Side-chain substitutions in a minibinder against a Psychroserpens DUF3471 protein

The binder covered a surface of beta strands and connecting loops on the DUF3471 domain-containing protein from Psychroserpens, where hydrophobic side chains lay among glutamines, glutamates and glycines. The binder was a helical miniprotein of 93 residues. All structures and outcomes here were computed, and none was measured.

Target sequence: MDKTPPAEREELTLDADVLNTYMGTYEIQPGFNLAISVRDNKLYGVATGQGEVELFAAEKDKFFLKVVAAEINFTRNAEGSVESLTLFQGGQEMLGKKID

Starting binder: QSLEAAALRRRPGESIDEFYERISREFNRDGGFALAYIMFAVDEETFRKGPGEIFRKVREAARQLRRNFGITLSEELIRALEEYFRLRYEELQ

Modelled complex:
């Protein structure tokens, strides 16, 4: 059963204040970072040297991509600030630590 | 051999998700980094432009993996990724 029809996946709309908490650059490994930005109440990711992909919220702190099979979950510290993300893709989990 | 070439082609009756899962295992050795690199090279604008631009970006990313990270993907694996993206593009139309 195909689980990726893009128009049928439910999306959560998040307030701009919440979206702004995700902004930053996350290092997955040397030479490969994921820069997260907000534009027009939408979240975008740009990998080093690549173009922009849109991230869609499944719930607070949990996002998915529509053009490729990948998910990104953000992790917050005890103060509620985002400290890292985890990229889920191809059966693997790759941690990206916020470096800014 | 060609045994690797035959194993990486989509099989009769295999869904797009099953095909993706099978080819993604070829990337387990590096923890999925090369797969992530290729997948993020096919950005929103590239995907919207269709298979010609998608394939160009996949091959450019493969060259960057070799040049910048010392990772060489076989031609068969590159063609498998291209086929996966073509199928995904058609599904999203």
């Amino acid at each position: 059963m195909d689980k990726t029809p893009p128009a049928e996946r439910e999306e959560l709309t998040l307030d701009a204040d919440v979206l702004n908490t995700y902004m930053g650059t996350y290092e997955i490994q040397p030479g490969f970072n994921l820069a997260i930005s907000v534009r027009d109440n939408k979240l975008y990711g740009v990998a080093t040297g690549q173009g922009e992909v849109e991230l869609f919220a499944a719930e607070k702190d949990k996002f998915f991509l529509k053009v490729v099979a990948a998910e990104i979950n953000f992790t917050r510290n005890a103060e509620g600030s985002v400290e890292s993300l985890t990229l889920f893709q191809g059966g693997q989990e790759m941690l990206g630590k916020k470096i800014d | 051999q060609s045994l690797e070439a035959a194993a990486l082609r989509r099989r009769p009756g295999e869904s797009i998700d099953e095909f993706y899962e099978r080819i993604s295992r070829e990337f387990n050795r590096d923890g999925g980094f090369a797969l992530a690199y290729i997948m993020f090279a096919v950005d929103e604008e590239t995907f919207r432009k269709g298979p010609g631009e998608i394939f160009r970006k996949v091959r450019e990313a493969a060259r960057q993996l070799r040049r910048n990270f010392g990772i060489t993907l076989s031609e068969e694996l590159i063609r498998a990724l291209e086929e996966y993206f073509r199928l995904r593009y058609e599904e999203l139309q």

At the outset, the binder's third helix lay across the site, with its Phe40 against target Leu34, Ala47, Val53, Leu65 and Leu87. Each step substituted binder residues in the best design so far, called the parent sequence, and was compared with it.

The first step put leucine in place of Phe85, which touched target Val68, and alanine in place of Glu91, which had no steady contact. Computed binding held level, and the parent sequence stayed. Neither new residue engaged the target, but binder Arg88 reached Val68, perhaps compensating for the missing ring.

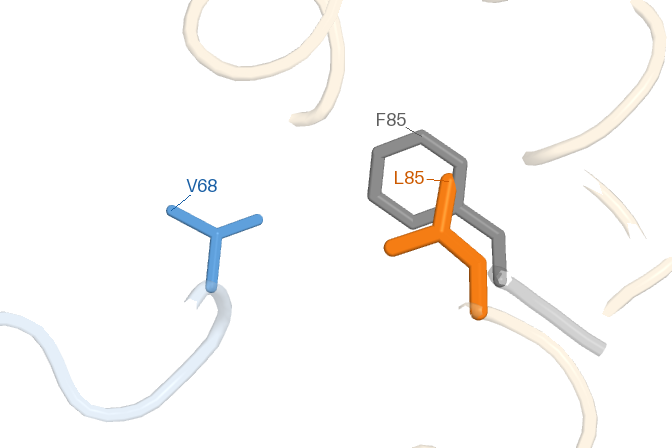
Leucine in place of Phe85 beside target Val68, with the old side chain gray, the new one orange and target residues blue. Here and below, any dashes link polar atoms that lie close in one sampled model; the text counts only contacts that most of the models share.

Next came leucine in place of Phe33, which lay against target Gln29 and Phe32, and serine in place of Asp43, which touched target Gly51 and Glu52 and hydrogen-bonded to the Gly51 backbone. The prediction was about even, so neither was kept. Leu33 added target Met94, while Ser43 merely rested on Gly51. Gain and loss may have cancelled, or both may have been minor.

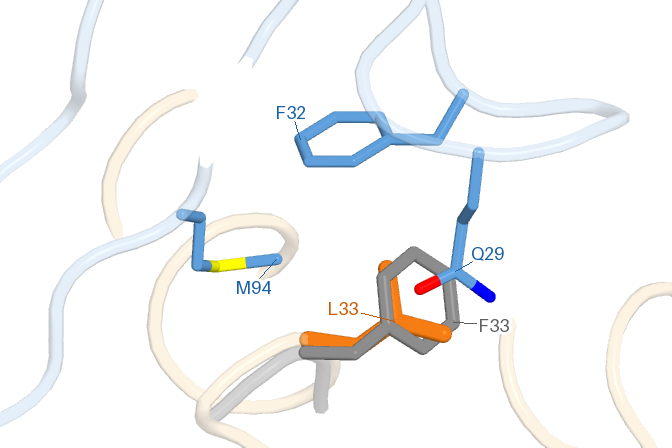
Leucine in place of Phe33, with target Gln29, Phe32 and Met94.

Tyrosine in place of Phe33 was paired with glutamine in place of Tyr37. Both old rings touched target Phe32, and the Tyr37 backbone bonded to target Gln50. This pair came out far behind in the prediction and was dropped. Tyr33 gained target Ile28 and Met94, but Gln37 lost the Gln50 bond, and binder Phe40 left target Leu65. Added polarity beside Phe32 may have been costly.

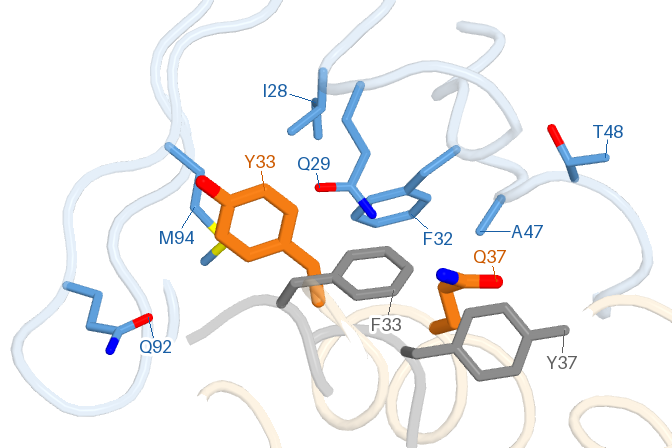
Tyrosine in place of Phe33 and glutamine in place of Tyr37, around target Ile28, Gln29, Phe32 and Met94.

The following step set alanine in place of Met39, which touched target Val68 and Gln89, and tyrosine in place of Phe85, also on Val68. Computed binding went up sharply, and this became the parent sequence. Ala39 only grazed the target, and Tyr85 stayed on Val68. Binder Tyr20 now reached Val68 and bonded to Gln89, as did the binder's Leu35 backbone. Removing methionine may have let these neighbours settle closer, though neither substitution was tested alone.

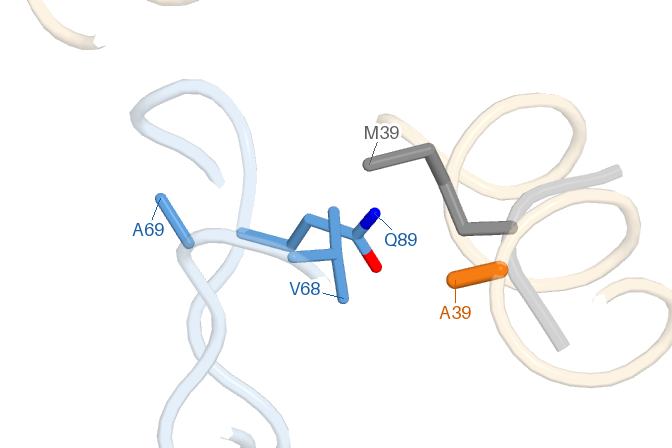
Alanine in place of Met39, near target Val68, Ala69 and Gln89.

Aspartate went in place of Asn28, a hydrogen-bond partner of target Gln92, and valine in place of Phe33, on target Gln29 and Phe32. The pair was expected to hurt and was set aside. Both kept their partners, and Val33 added target Met94, but binder bonds to target Gln50 and Gly51 disappeared. Valine suits helices poorly and may have shifted the third helix.

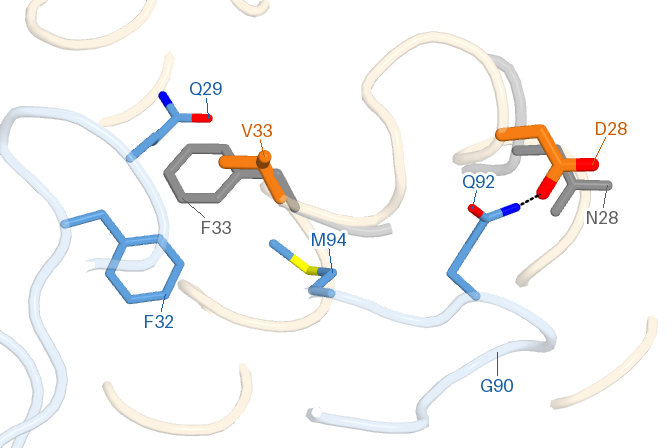
Valine in place of Phe33 and aspartate in place of Asn28, with target Gln29, Phe32, Gln92 and Met94.

Another step placed phenylalanine at Leu35, leucine at Phe69 and phenylalanine at Tyr85. Leu35 had held target Gln89, Phe69 had brushed target Gln29 through Gly31, and Tyr85 had touched target Val68. Computed binding fell steeply, leaving the parent sequence unchanged. Phe35 barely met Gln89, Leu69 touched Gly31, and Phe85 added target Val67. Binder Asp43 and Glu44 lost their bonds to target Gly51 and Glu52, a possible cause that could not be traced to any one substitution.

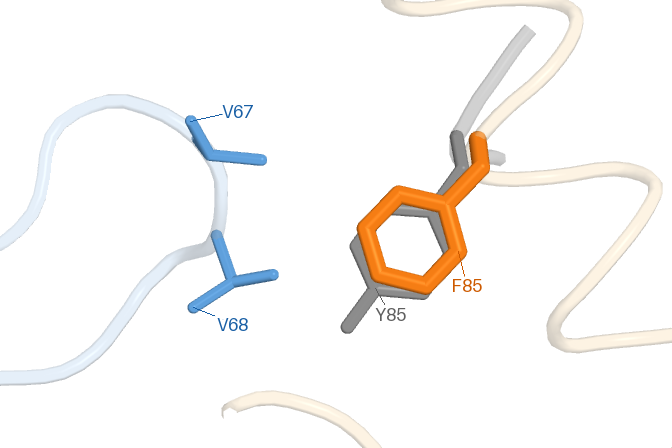
Phenylalanine in place of Tyr85, beside target Val67 and Val68.

Glutamine in place of Glu21, which skimmed target Lys3, accompanied arginine in place of Ala36, which sat on target Phe32 and Met94. The design finished far behind in the prediction and was discarded. Gln21 brushed target Gly90 and Gly91, while Arg36 traded Phe32 for target Leu87. A long, charged side chain probably fitted badly on this hydrophobic patch.

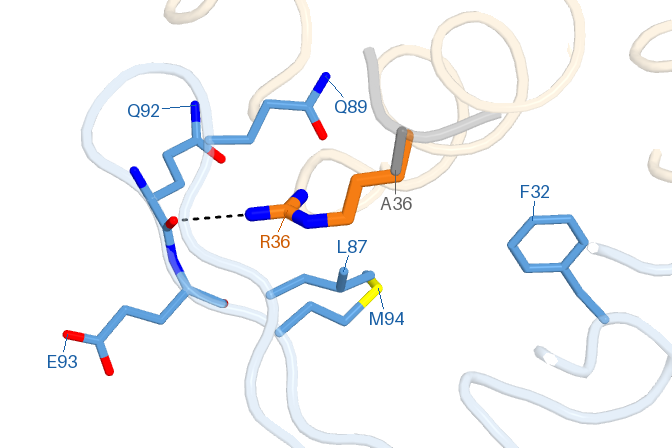
Arginine in place of Ala36, among target Phe32, Leu87 and Met94.

Then came alanine in place of Glu26, threonine in place of Asp43 and aspartate in place of Glu44. Glu26 had no steady partner, Asp43 touched target Gly51 and Glu52, and Glu44 touched target Val53 and bonded to the backbones of target Glu52 and Glu54. The set came out ahead in the prediction and became the parent sequence. Ala26 made no contact, and Thr43 touched Gly51 without the former hydrogen bond. Asp44 kept the backbone bonds, and binder Ser24 gained bonds to target Gly90 and Gln92. Shedding negative charge beside an acidic strand may have helped, although Asp44 remained close to Glu54.

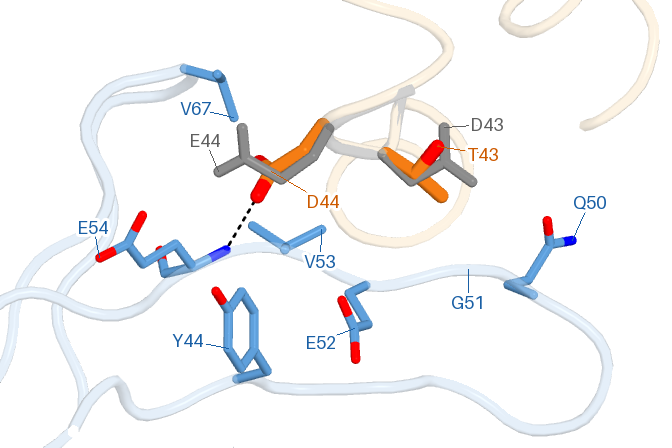
Aspartate in place of Glu44 and threonine in place of Asp43, along target Gly51, Glu52, Val53 and Glu54.

Isoleucine was tried in place of Ala39, alanine in place of Val42 and asparagine in place of Glu91. The old residues had touched target Val68, grazed target Val53 and Val67, and touched target Pro5, respectively. Computed binding went down heavily, and none was retained. Ile39 added target Gln89, Ala42 stayed marginal and Asn91 lost contact. Binder Tyr20 left Val68 and Leu35 lost its Gln89 bond, suggesting that bulk at position 39 crowded its neighbours.

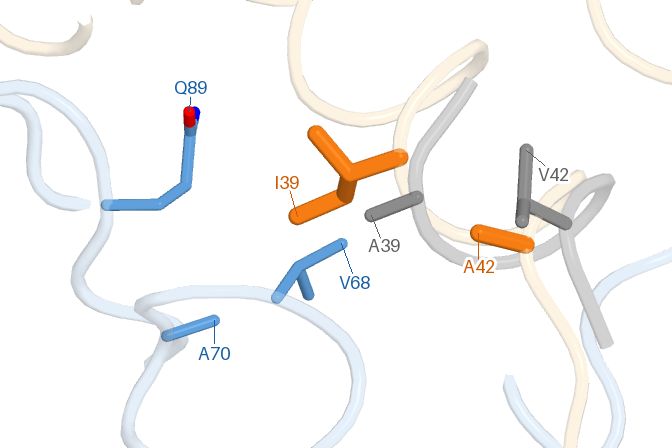
Isoleucine in place of Ala39 and alanine in place of Val42, near target Val68 and Gln89.

The next pair was phenylalanine in place of Arg88, on target Pro6 and Val67, and lysine in place of Leu92, on target Ala7 and Val67. It came out behind in the prediction and was not kept. Phe88 spread across target Lys66 through Ala69, whereas Lys92 only brushed Lys66. Losing leucine's hydrophobic contact, or bringing like charges together, may have outweighed the ring's wider reach.

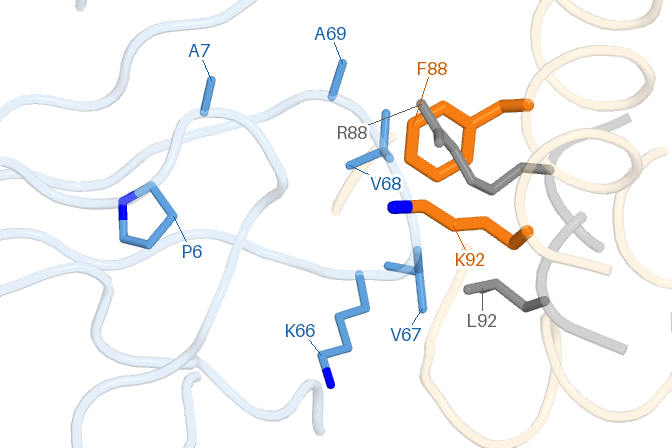
Phenylalanine in place of Arg88 and lysine in place of Leu92, with target Pro6, Ala7 and Lys66 through Ala69.

Glutamate in place of Asp44, which bonded to the target's Glu52 and Glu54 backbones, came with valine in place of Phe69, on target Gly31. This was expected to hurt considerably, and the parent sequence stood. Glu44 lost those bonds and touched target Val67, while Val69 lost contact. Glutamate had made the same bonds in earlier designs, so its length alone did not explain the result.

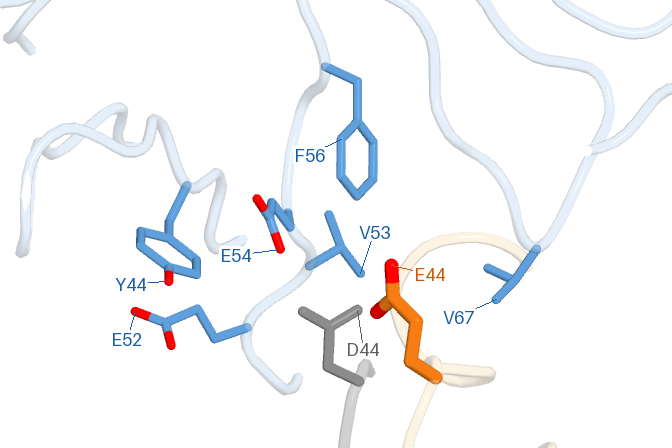
Glutamate in place of Asp44, near target Glu52, Val53, Glu54 and Val67.

A further step put glycine in place of Ala39, histidine in place of Phe47 and tyrosine in place of Arg88. Ala39 had touched target Val68, and the other two target Val67, with Arg88 also on target Pro6. Computed binding dropped a long way, so all were abandoned. His47 and Tyr88 made new hydrogen bonds to the target backbone, but Gly39 scarcely touched Val68, and binder Tyr20 and Tyr84 left it. Glycine may have loosened the helix, and the new bonds apparently did not compensate.

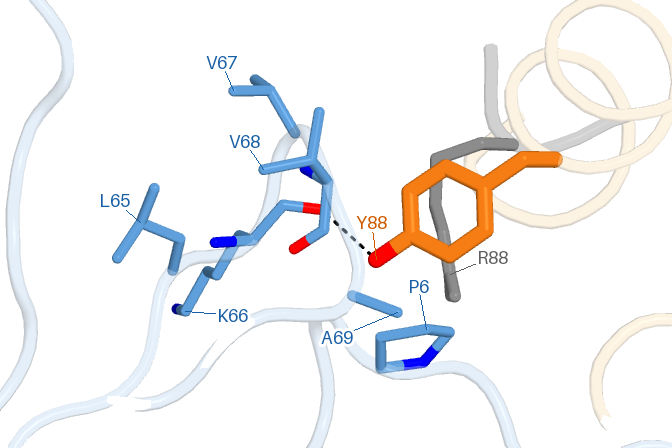
Tyrosine in place of Arg88, with target Pro6 and Lys66 through Ala69.

Leucine went in place of Phe40, which nestled among target Leu34, Gly45, Ala47, Val53, Leu65 and Leu87, and tyrosine in place of Phe47, on target Val67. The prediction put this design far behind, and it went no further. Tyr47 added a bond to the Val67 backbone, but Leu40 reached only target Phe32 and Ala47. Leucine seemed too small to fill the pocket.

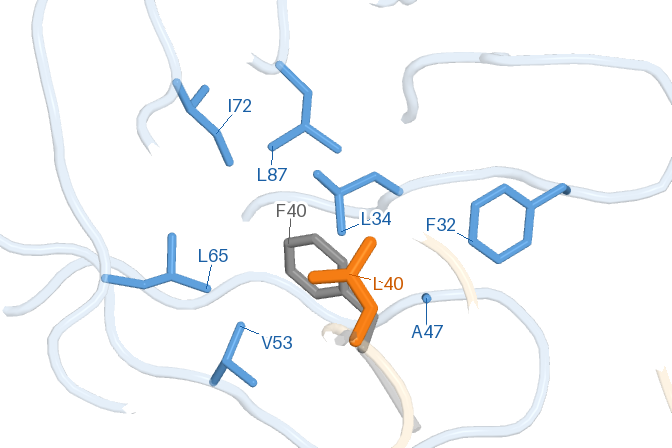
Leucine in place of Phe40, among target Phe32, Leu34, Ala47, Val53, Leu65 and Leu87.

Tyrosine in place of Asp44, the partner of the target's Glu52 to Glu54 strand, was combined with phenylalanine in place of Tyr85, on target Val68, and aspartate in place of Glu91, on target Pro5. Computed binding went down sharply, and the set was dropped. Phe85 kept Val68, Asp91 lost contact, and binder Tyr44 made none of the strand bonds. Their loss was a plausible cause.

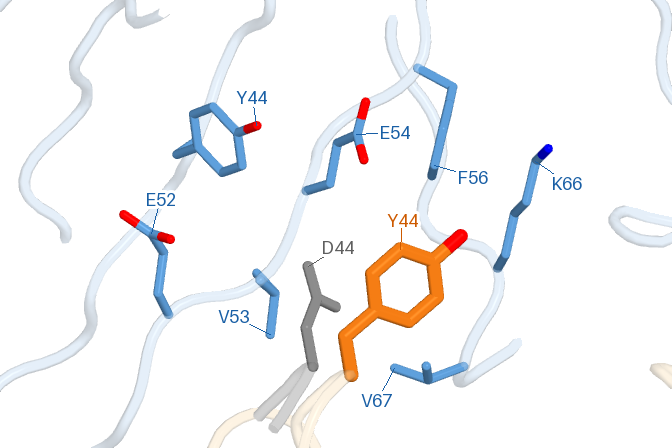
Tyrosine in place of binder Asp44, near target Glu52, Val53, Glu54 and Val67.

Leucine in place of Phe33, on target Gln29 and Phe32, was then paired with proline in place of Gly52, which had no steady contact. These substitutions were expected to help and entered the parent sequence. Leu33 added target Met94, and binder Ala36 and Lys57 bonded to target Gln89 and Gln50, respectively. Pro52 stayed off the target but may have stiffened the fifth helix. Leu33 had appeared earlier in a neutral pair, so it could not simply take the credit.

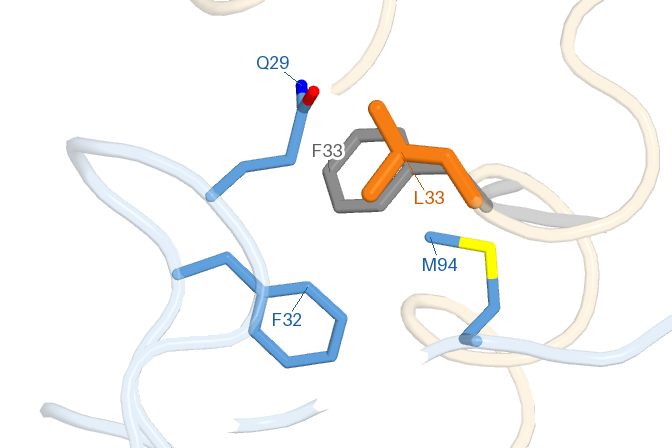
Leucine in place of Phe33, against target Gln29, Phe32 and Met94.

Next were phenylalanine in place of Leu33, on target Gln29, Phe32 and Met94, leucine in place of Phe40, in the pocket, and histidine in place of Tyr85, on target Val68. Computed binding declined, and the parent sequence was retained. Phe33 and His85 kept those partners, while Leu40 again reached only target Phe32 and Ala47, pointing once more to an underfilled pocket.

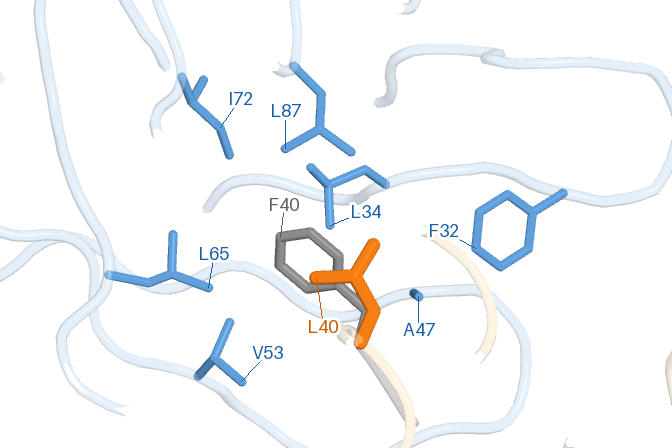
Leucine in place of Phe40, with target Phe32, Leu34, Ala47, Val53, Leu65 and Leu87.

Isoleucine in place of Phe47 and valine in place of Arg88 replaced two neighbours of target Val67. The prediction hardly moved, and neither was adopted. Both still touched Val67, suggesting that modest hydrophobic side chains sufficed there.

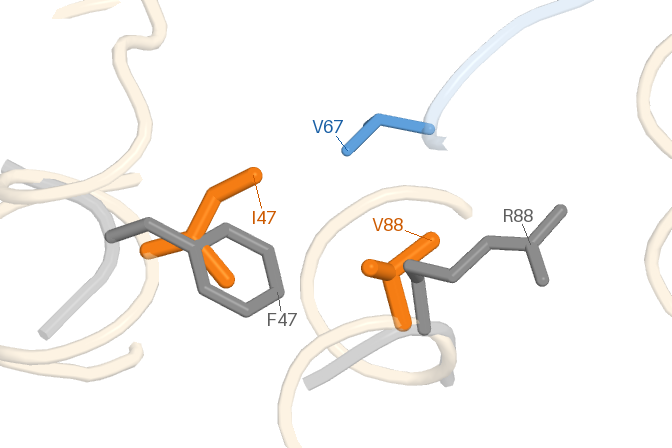
Valine in place of Arg88 and isoleucine in place of Phe47 at target Val67, with the earlier binder superposed on the new pose.

Phenylalanine was put in place of Leu35, which touched and backbone-bonded to target Gln89, and aspartate in place of Thr43, on target Gly51. Computed binding was essentially unchanged, so the parent sequence remained. Phe35 only grazed Gln89, while Asp43 restored the bond to the Gly51 backbone, perhaps an even trade. Negative charge at position 43 therefore seemed tolerable.

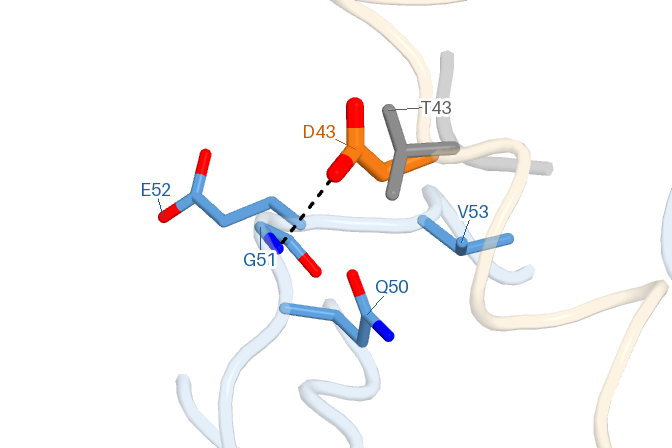
Aspartate in place of Thr43, beside target Gln50, Gly51, Glu52 and Val53.

The best design carried Ala26, Leu33, Ala39, Thr43, Asp44, Pro52 and Tyr85. It came out far ahead of the starting binder in the prediction, with a confidently modelled interface.

Final binder: QSLEAAALRRRPGESIDEFYERISRAFNRDGGLALAYIAFAVTDETFRKGPPEIFRKVREAARQLRRNFGITLSEELIRALEEYYRLRYEELQ

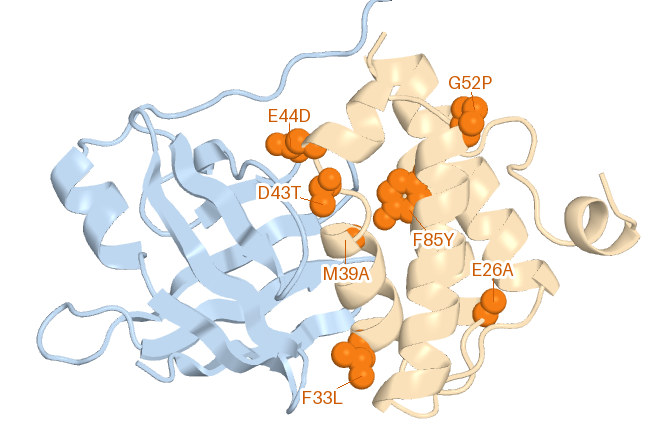
The final complex, with the target pale blue, the binder pale orange and side chains that differ from the start as orange spheres.

The predictions favored phenylalanine at binder position 40, filling the pocket of target Leu34, Val53, Leu65 and Leu87, and aspartate at 44, bonded to the target's Glu52 and Glu54 backbones. They favored alanine at 39, with binder Tyr20, Tyr84 and Tyr85 gathered on target Val68, and binder Tyr20 and Ser24 bonding to the target's Gln89 to Gln92 turn. Around target Phe32, the preferred binder residues were leucine or phenylalanine at 33, alanine at 36, tyrosine at 37 and phenylalanine at 69. Position 43 accepted small polar residues, while 47 and 88 accepted aliphatic ones against target Val67.

Because substitutions came in groups, the cautions were inferences. The predictions disfavored designs with leucine at binder position 40, arginine at 36, isoleucine or glycine at 39, tyrosine at 44, polar rings at 47 or aromatic rings at 88. Extra contacts at the edge did not appear to repay an underfilled pocket or lost bonds to the target's strand.